Designing a minibinder against RaiA

The target is the bacterial ribosome-associated translation inhibitor RaiA.

Target sequence: MKLTITSRHFKAGEELESLVREALEHVRSFHDGVIGADVVLERANNACSAEFVLKLNGKTLVAKETAEDFFKAIHGAREALVRQIRKLKTKEQRWER

Starting minibinder: QLEQLDQLERAVDAGDANVFQDIENAVDRVVGEPAARMLRQILRNEARAQRRAGRPRRIRNPSLLRFIIRFMIRILRRRLREQQQ

In silico complex, binder last:
Amino acid sequence: MKLTITSRHFKAGEELESLVREALEHVRSFHDGVIGADVVLERANNACSAEFVLKLNGKTLVAKETAEDFFKAIHGAREALVRQIRKLKTKEQRWER
Amino acid sequence: QLEQLDQLERAVDAGDANVFQDIENAVDRVVGEPAARMLRQILRNEARAQRRAGRPRRIRNPSLLRFIIRFMIRILRRRLREQQQ
């Protein structure tokens, strides 16, 4: 899986990058068509945001969450991606007949 | 250490609210700074929210706790792979 992590206005450490990778591994377990992801981490005004742009075959799913820390922001974005994948898989199942 | 983290994950799945301190202790052993300080604060805030929700024995946000535990498992597995090289 191709992964790009961009940190804006701060330097992400190894543990924060591992957290992003863990979130994506979880998301990937729900859909084997995940090709890669672009992740942007930003800290501003006492808030942390994580934006995930998840790449599938011919489709892109986006989730952005803002929270008081990166752990909650990444966790929230992960959960939003899982919800979107579940909706996508329901759609795929209806058309695979 | 991996076996202990697997046990903590199972305890979260079972809804055992006594896990918060055990997870925090594991963070202290596994996670380096500054991430460890962030995780300790998250765990303490969540434990406080658990108490404010009344006296249920079930964890109110197990997804977050599982995420923390799996993050630690990932760190340990990476370290083991690096030691084999």

Every structure and outcome here is a computed prediction, and no binding has been measured.

1. What does F71N do in the binder's fourth helix? Result: predicted affinity falls sharply. The binder's Phe71 lies against target Glu15, Ser18, Leu19 and the target's own Phe71, whereas the mutant cannot be placed reliably. A small polar amide is probably a poor cover for this partly hydrophobic patch. The starting design remains the parent sequence.

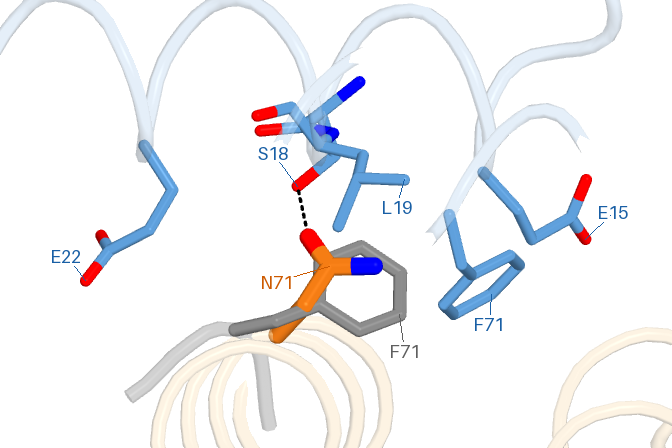
F71N near target Glu15, Ser18, Leu19 and Phe71, with the old side chain gray, the new one orange and target residues blue. Only one of the repeated predictions is pictured each time, with dashes for its possible hydrogen bonds; the description keeps to bonds found in a majority of the models.

2. How does L64W, earlier in that helix, fare? Result: the modelled interface deteriorates severely. Binder Leu64 rests against target Phe71 and His75, and with tryptophan no dependable arrangement emerges. The indole may be too bulky to fit beside those rings.

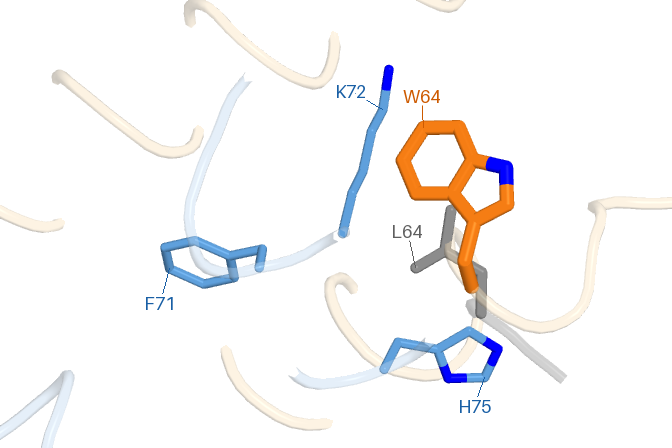
L64W beside target Phe71, Lys72 and His75.

3. What follows from F67L, one turn further along? Result: the predicted effect is negative. Binder Phe67 reaches target Leu19, Glu22, Ala23, Phe71, Ile74, His75 and Arg78, spanning two helices. The mutant's position is uncertain, suggesting that hydrophobicity is insufficient without the ring's size and shape.

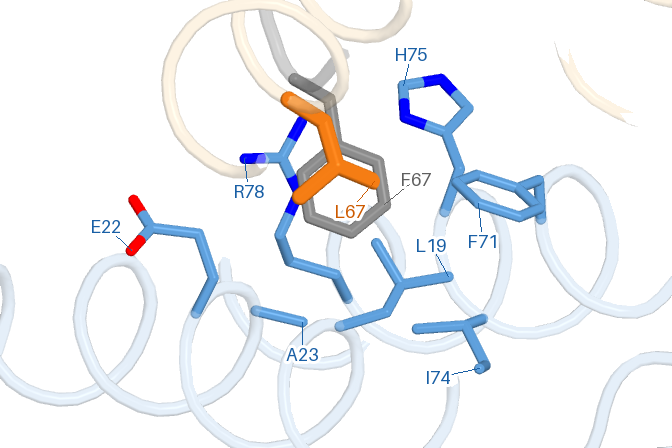
F67L among target Leu19, Glu22, Ala23, Phe71, Ile74, His75 and Arg78.

4. What happens with I42F in the third helix and R74N in the fourth? Result: predicted affinity falls. Binder residue 42 moves from target Asp69 and Phe71 to Lys72. Binder Arg74 touches target Arg21 and forms a salt bridge with Glu22, while asparagine offers only a hydrogen bond to Glu22. Binder Glu46 gains a salt bridge to target Lys72, but Met38 and Arg78 lose packing against target Asp69 and Glu14, respectively. Neither substitution can be singled out, and both are dropped.

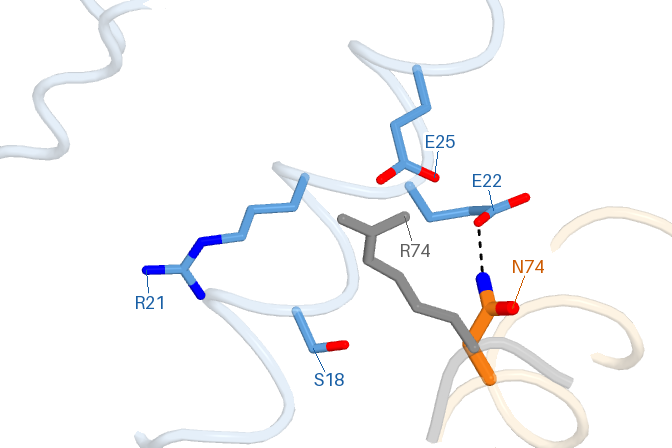
R74N near target Ser18, Arg21, Glu22 and Glu25.

5. How do L39I and I68M, on those same helices, fare together? Result: the modelled interface improves. Both positions touch target Phe71 before and after. Binder Ile42 adds target Lys72, while binder Phe71 loses touch with its namesake. The hydrophobic side chains may fit better around the target's ring, though this mutant cannot apportion the credit. It becomes the parent sequence.

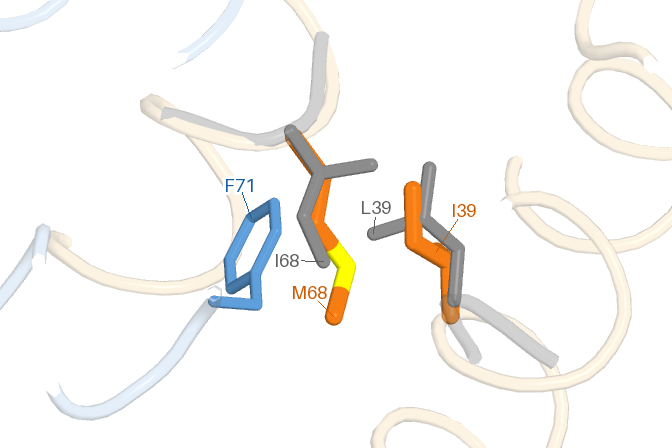
L39I and I68M around target Phe71.

6. What if M68I restores the original residue there? Result: the reversal is predicted to be damaging. Both side chains meet target Phe71, so the contacts do not explain the difference. Flexible methionine may follow the ring more closely than branched isoleucine, and it also suits a helix better. With Ile39 present, Met68 contributes, and it stays.

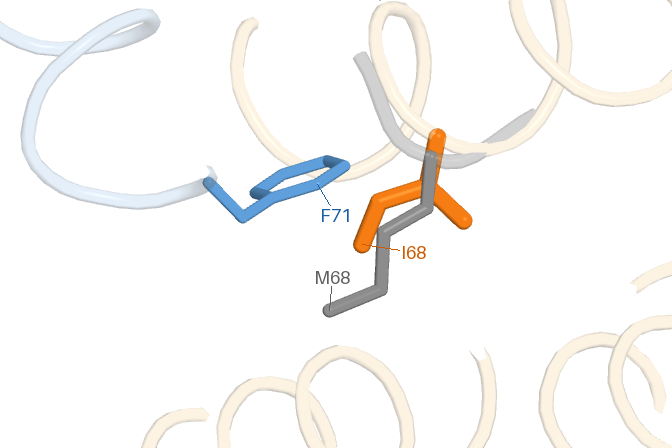
M68I next to target Phe71.

7. What is the effect of F67A? Result: predicted affinity drops steeply. The binder's ring bridges target Leu19 and Ala23 on one helix and Phe71 and Ile74 on another, and without it the model finds no convincing placement. A methyl group presumably leaves that space empty.

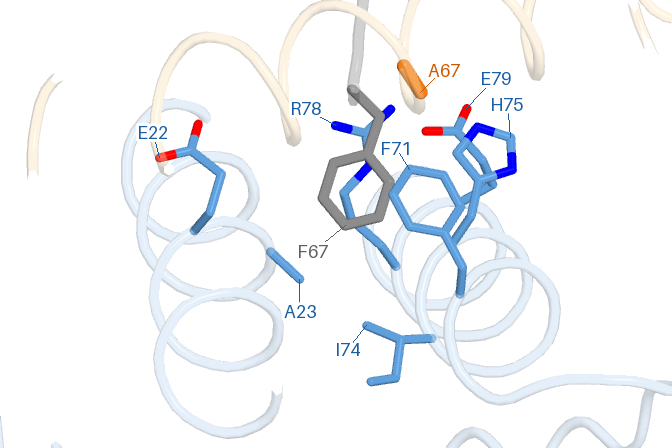
F67A laid onto the earlier design's pose, near target Ala23, Phe71, Ile74 and His75.

8. What comes of combining G32P, in a binder loop, with F71D? Result: the predicted effect is strongly negative. In the parent sequence, the Gly32 backbone hydrogen-bonds to target Glu15, and binder Phe71 covers target Glu15, Ser18 and Leu19. The mutant has no trustworthy pose. Proline restricts the backbone and lacks an amide hydrogen, while aspartate brings negative charge to an acidic neighbourhood, so either could be responsible.

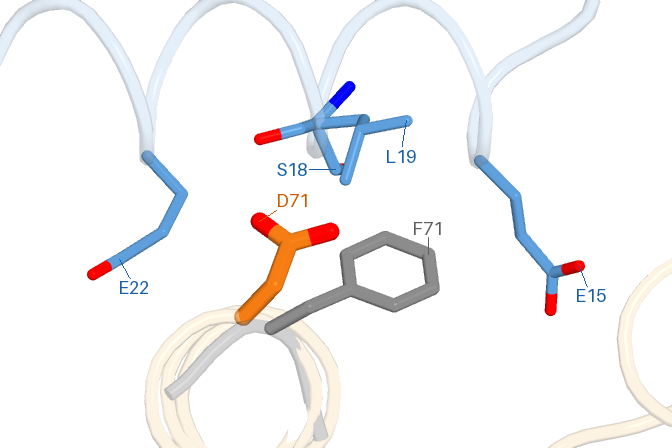
F71D laid onto the earlier design's pose, near target Glu15, Ser18, Leu19 and Glu22.

9. Does V31K, in the same loop, make a difference? Result: the modelled interface deteriorates. Binder Val31 only grazes target Glu15, and lysine finds no lasting partner. Binder Pro34 now touches Glu15, but Gly32 loses its hydrogen bond there, and Met38 and Ile39 part from target Asp69 and Phe71, respectively. The harm seems indirect, perhaps through a shift of the loop and adjoining helix.

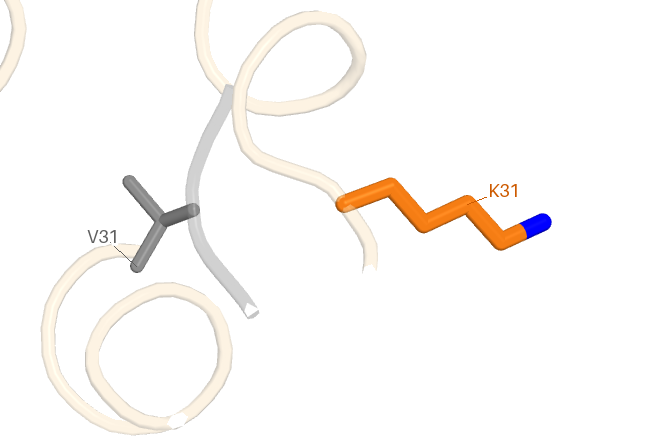
V31K with the old binder laid onto the new pose, and no target residue close enough to draw.

10. What about A35D, in the third helix, together with M68G? Result: the pair is predicted to be highly damaging. Binder Ala35 sits against target Glu15 and Met68 against target Phe71, but the mutant's docking is unresolved. Aspartate could repel Glu15, while glycine removes a hydrophobic side chain and tends to destabilise helices. Their separate effects are unknown.

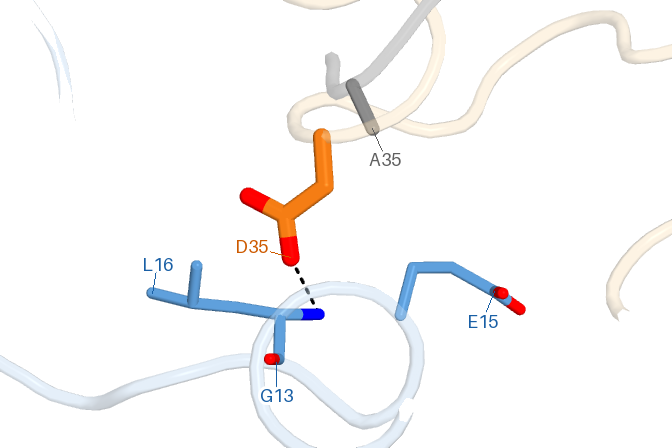
A35D near target Gly13, Glu15 and Leu16.

11. How does R78Y, late in the fourth helix, turn out? Result: predicted affinity falls a long way. Binder Arg78 hydrogen-bonds to target Ser18 in the parent sequence, and the tyrosine mutant yields no reliable complex. A flexible, positive side chain probably suits the surroundings of target Glu14 and Glu15 better than a neutral ring.

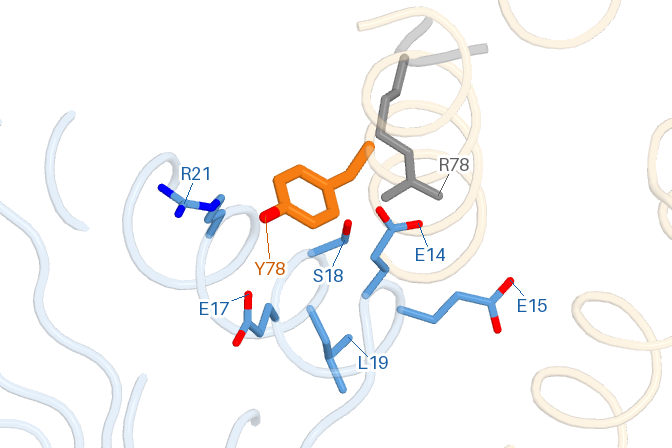
R78Y laid onto the earlier design's pose, near target Glu14, Glu15, Ser18 and Arg21.

12. What does I42V do? Result: predicted affinity rises. Binder Ile42 touches target Asp69, Phe71 and Lys72, whereas valine keeps only Lys72. The contacts alone do not explain the gain, though a smaller side chain may let neighbouring residues settle more comfortably. Val42 joins the parent sequence.

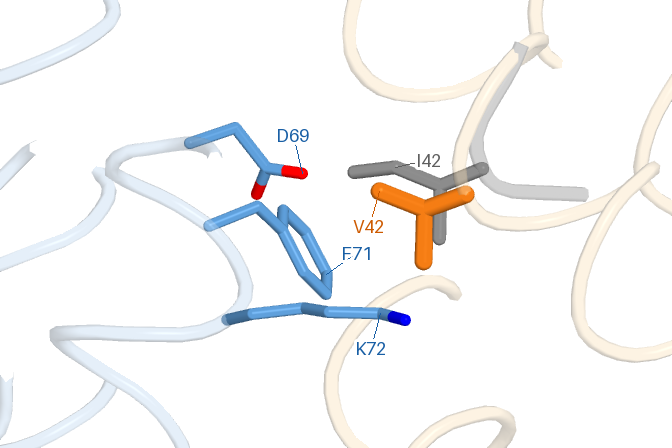
I42V beside target Asp69, Phe71 and Lys72.

13. And what of A35F? Result: the substitution is predicted to be advantageous. Binder Ala35 reaches only target Glu15, while phenylalanine extends to Leu16 and Leu19 as well. The ring probably buries hydrophobic surface that alanine leaves open and that aspartate would suit poorly. Phe35 is carried forward.

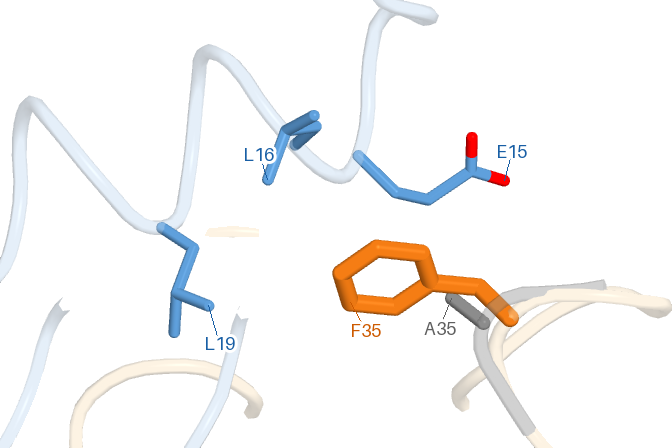
A35F with target Glu15, Leu16 and Leu19.

14. What happens when R70K accompanies R74L? Result: the modelled interface deteriorates greatly. Both binder arginines form salt bridges with target Glu22, and Arg74 also pairs with Glu25 and touches Ser18 and Arg21. Lys70 merely brushes Glu22, and Leu74 lies against Ser18 and Glu22 with no charge to offer. The lost salt bridges probably outweigh relief of the like-charge approach between binder Glu82 and target Glu14, although the substitutions cannot be judged separately.

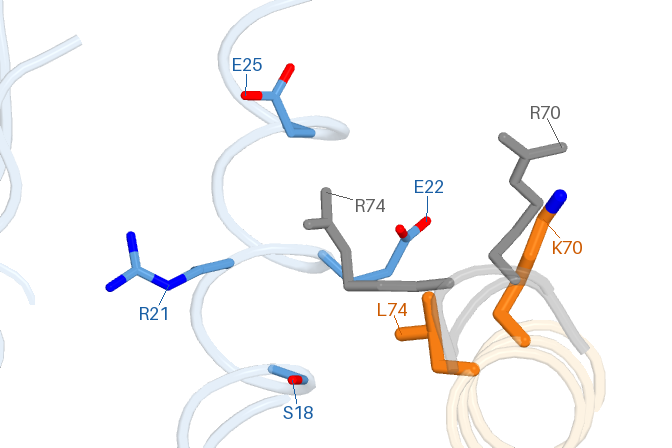
R70K and R74L near target Ser18, Arg21, Glu22 and Glu25.

15. How does M38Y, in the third helix, fare? Result: the predicted effect is strongly negative. Binder Met38 touches target Asp69 and Phe71, but tyrosine retains only Asp69. Elsewhere, backbone hydrogen bonds form from binder Gly32 to target Glu15 and from Ser63 to target Arg78, and Ile75 meets Glu15, while Leu64 loses its backbone bond to target His75. The rigid ring may fit poorly and nudge the binder out of position.

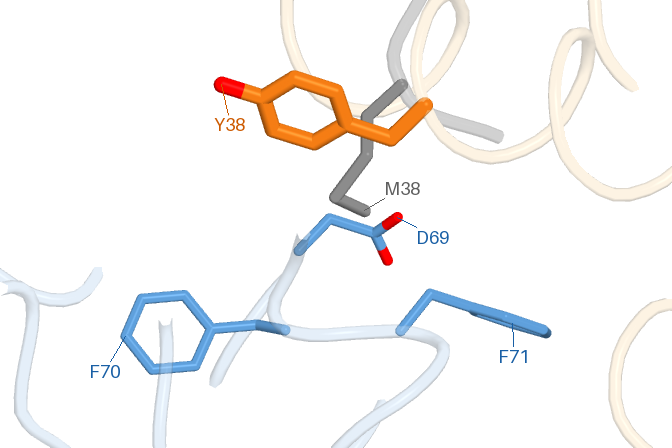
M38Y beside target Asp69, Phe70 and Phe71.

16. What does F67K bring? Result: predicted affinity falls heavily. Binder Phe67 nestles among target Leu19, Ala23, Phe71 and Ile74, and with lysine the binder's placement becomes uncertain. Burying a charge there is likely costly, and lysine, like leucine and alanine, lacks the broad aromatic face. The parent sequence is unchanged.

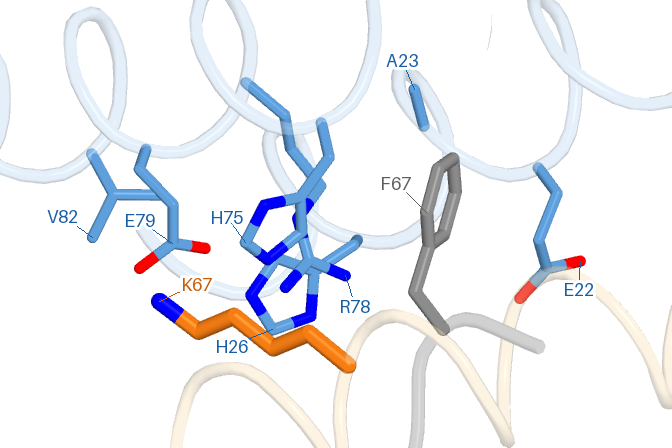
F67K laid onto the earlier design's pose, near target Glu22, Ala23, His75 and Arg78.

The best design overall is mutant 13, carrying A35F, L39I, I42V and I68M. Its interface is confidently modelled, and its predicted affinity is far above that of the starting design.

Final sequence: QLEQLDQLERAVDAGDANVFQDIENAVDRVVGEPFARMIRQVLRNEARAQRRAGRPRRIRNPSLLRFMIRFMIRILRRRLREQQQ

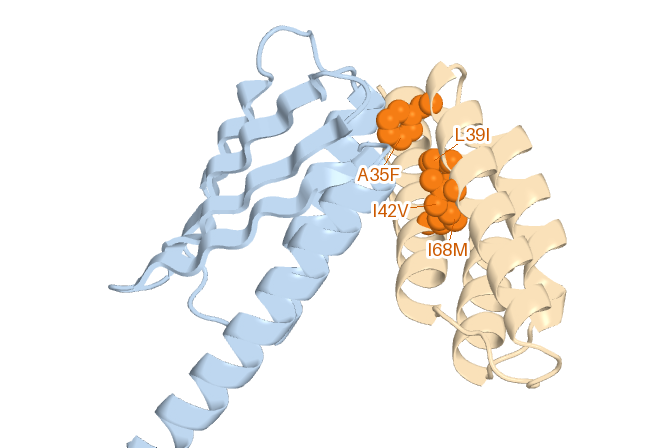
The final complex, with the target pale blue, the binder pale orange and side chains that differ from the start as orange spheres.

What does RaiA want from a binder? The predictions favor a hydrophobic centre with aromatic rings at binder positions 35, 67 and 71: Phe67 between the target's helices, and Phe35 and Phe71 near target Glu15 and Leu19. Around the target's Phe71, they favor non-aromatic hydrophobic side chains, namely Met38, Ile39, Leu64 and Met68, with a small Val42 that touches this ring and target Lys72 in the final model. Along the acidic edge, they favor binder arginines at 70, 74 and 78, facing target Glu22, Glu25 and Glu14.

They argue against smaller or charged replacements at binder position 67, polar ones at 71, bulky rings at 38, 64 or 78, and lysine at 31. Acidic residues near target Glu15 and loss of Arg74 also look unfavorable, though those changes appear only alongside other substitutions.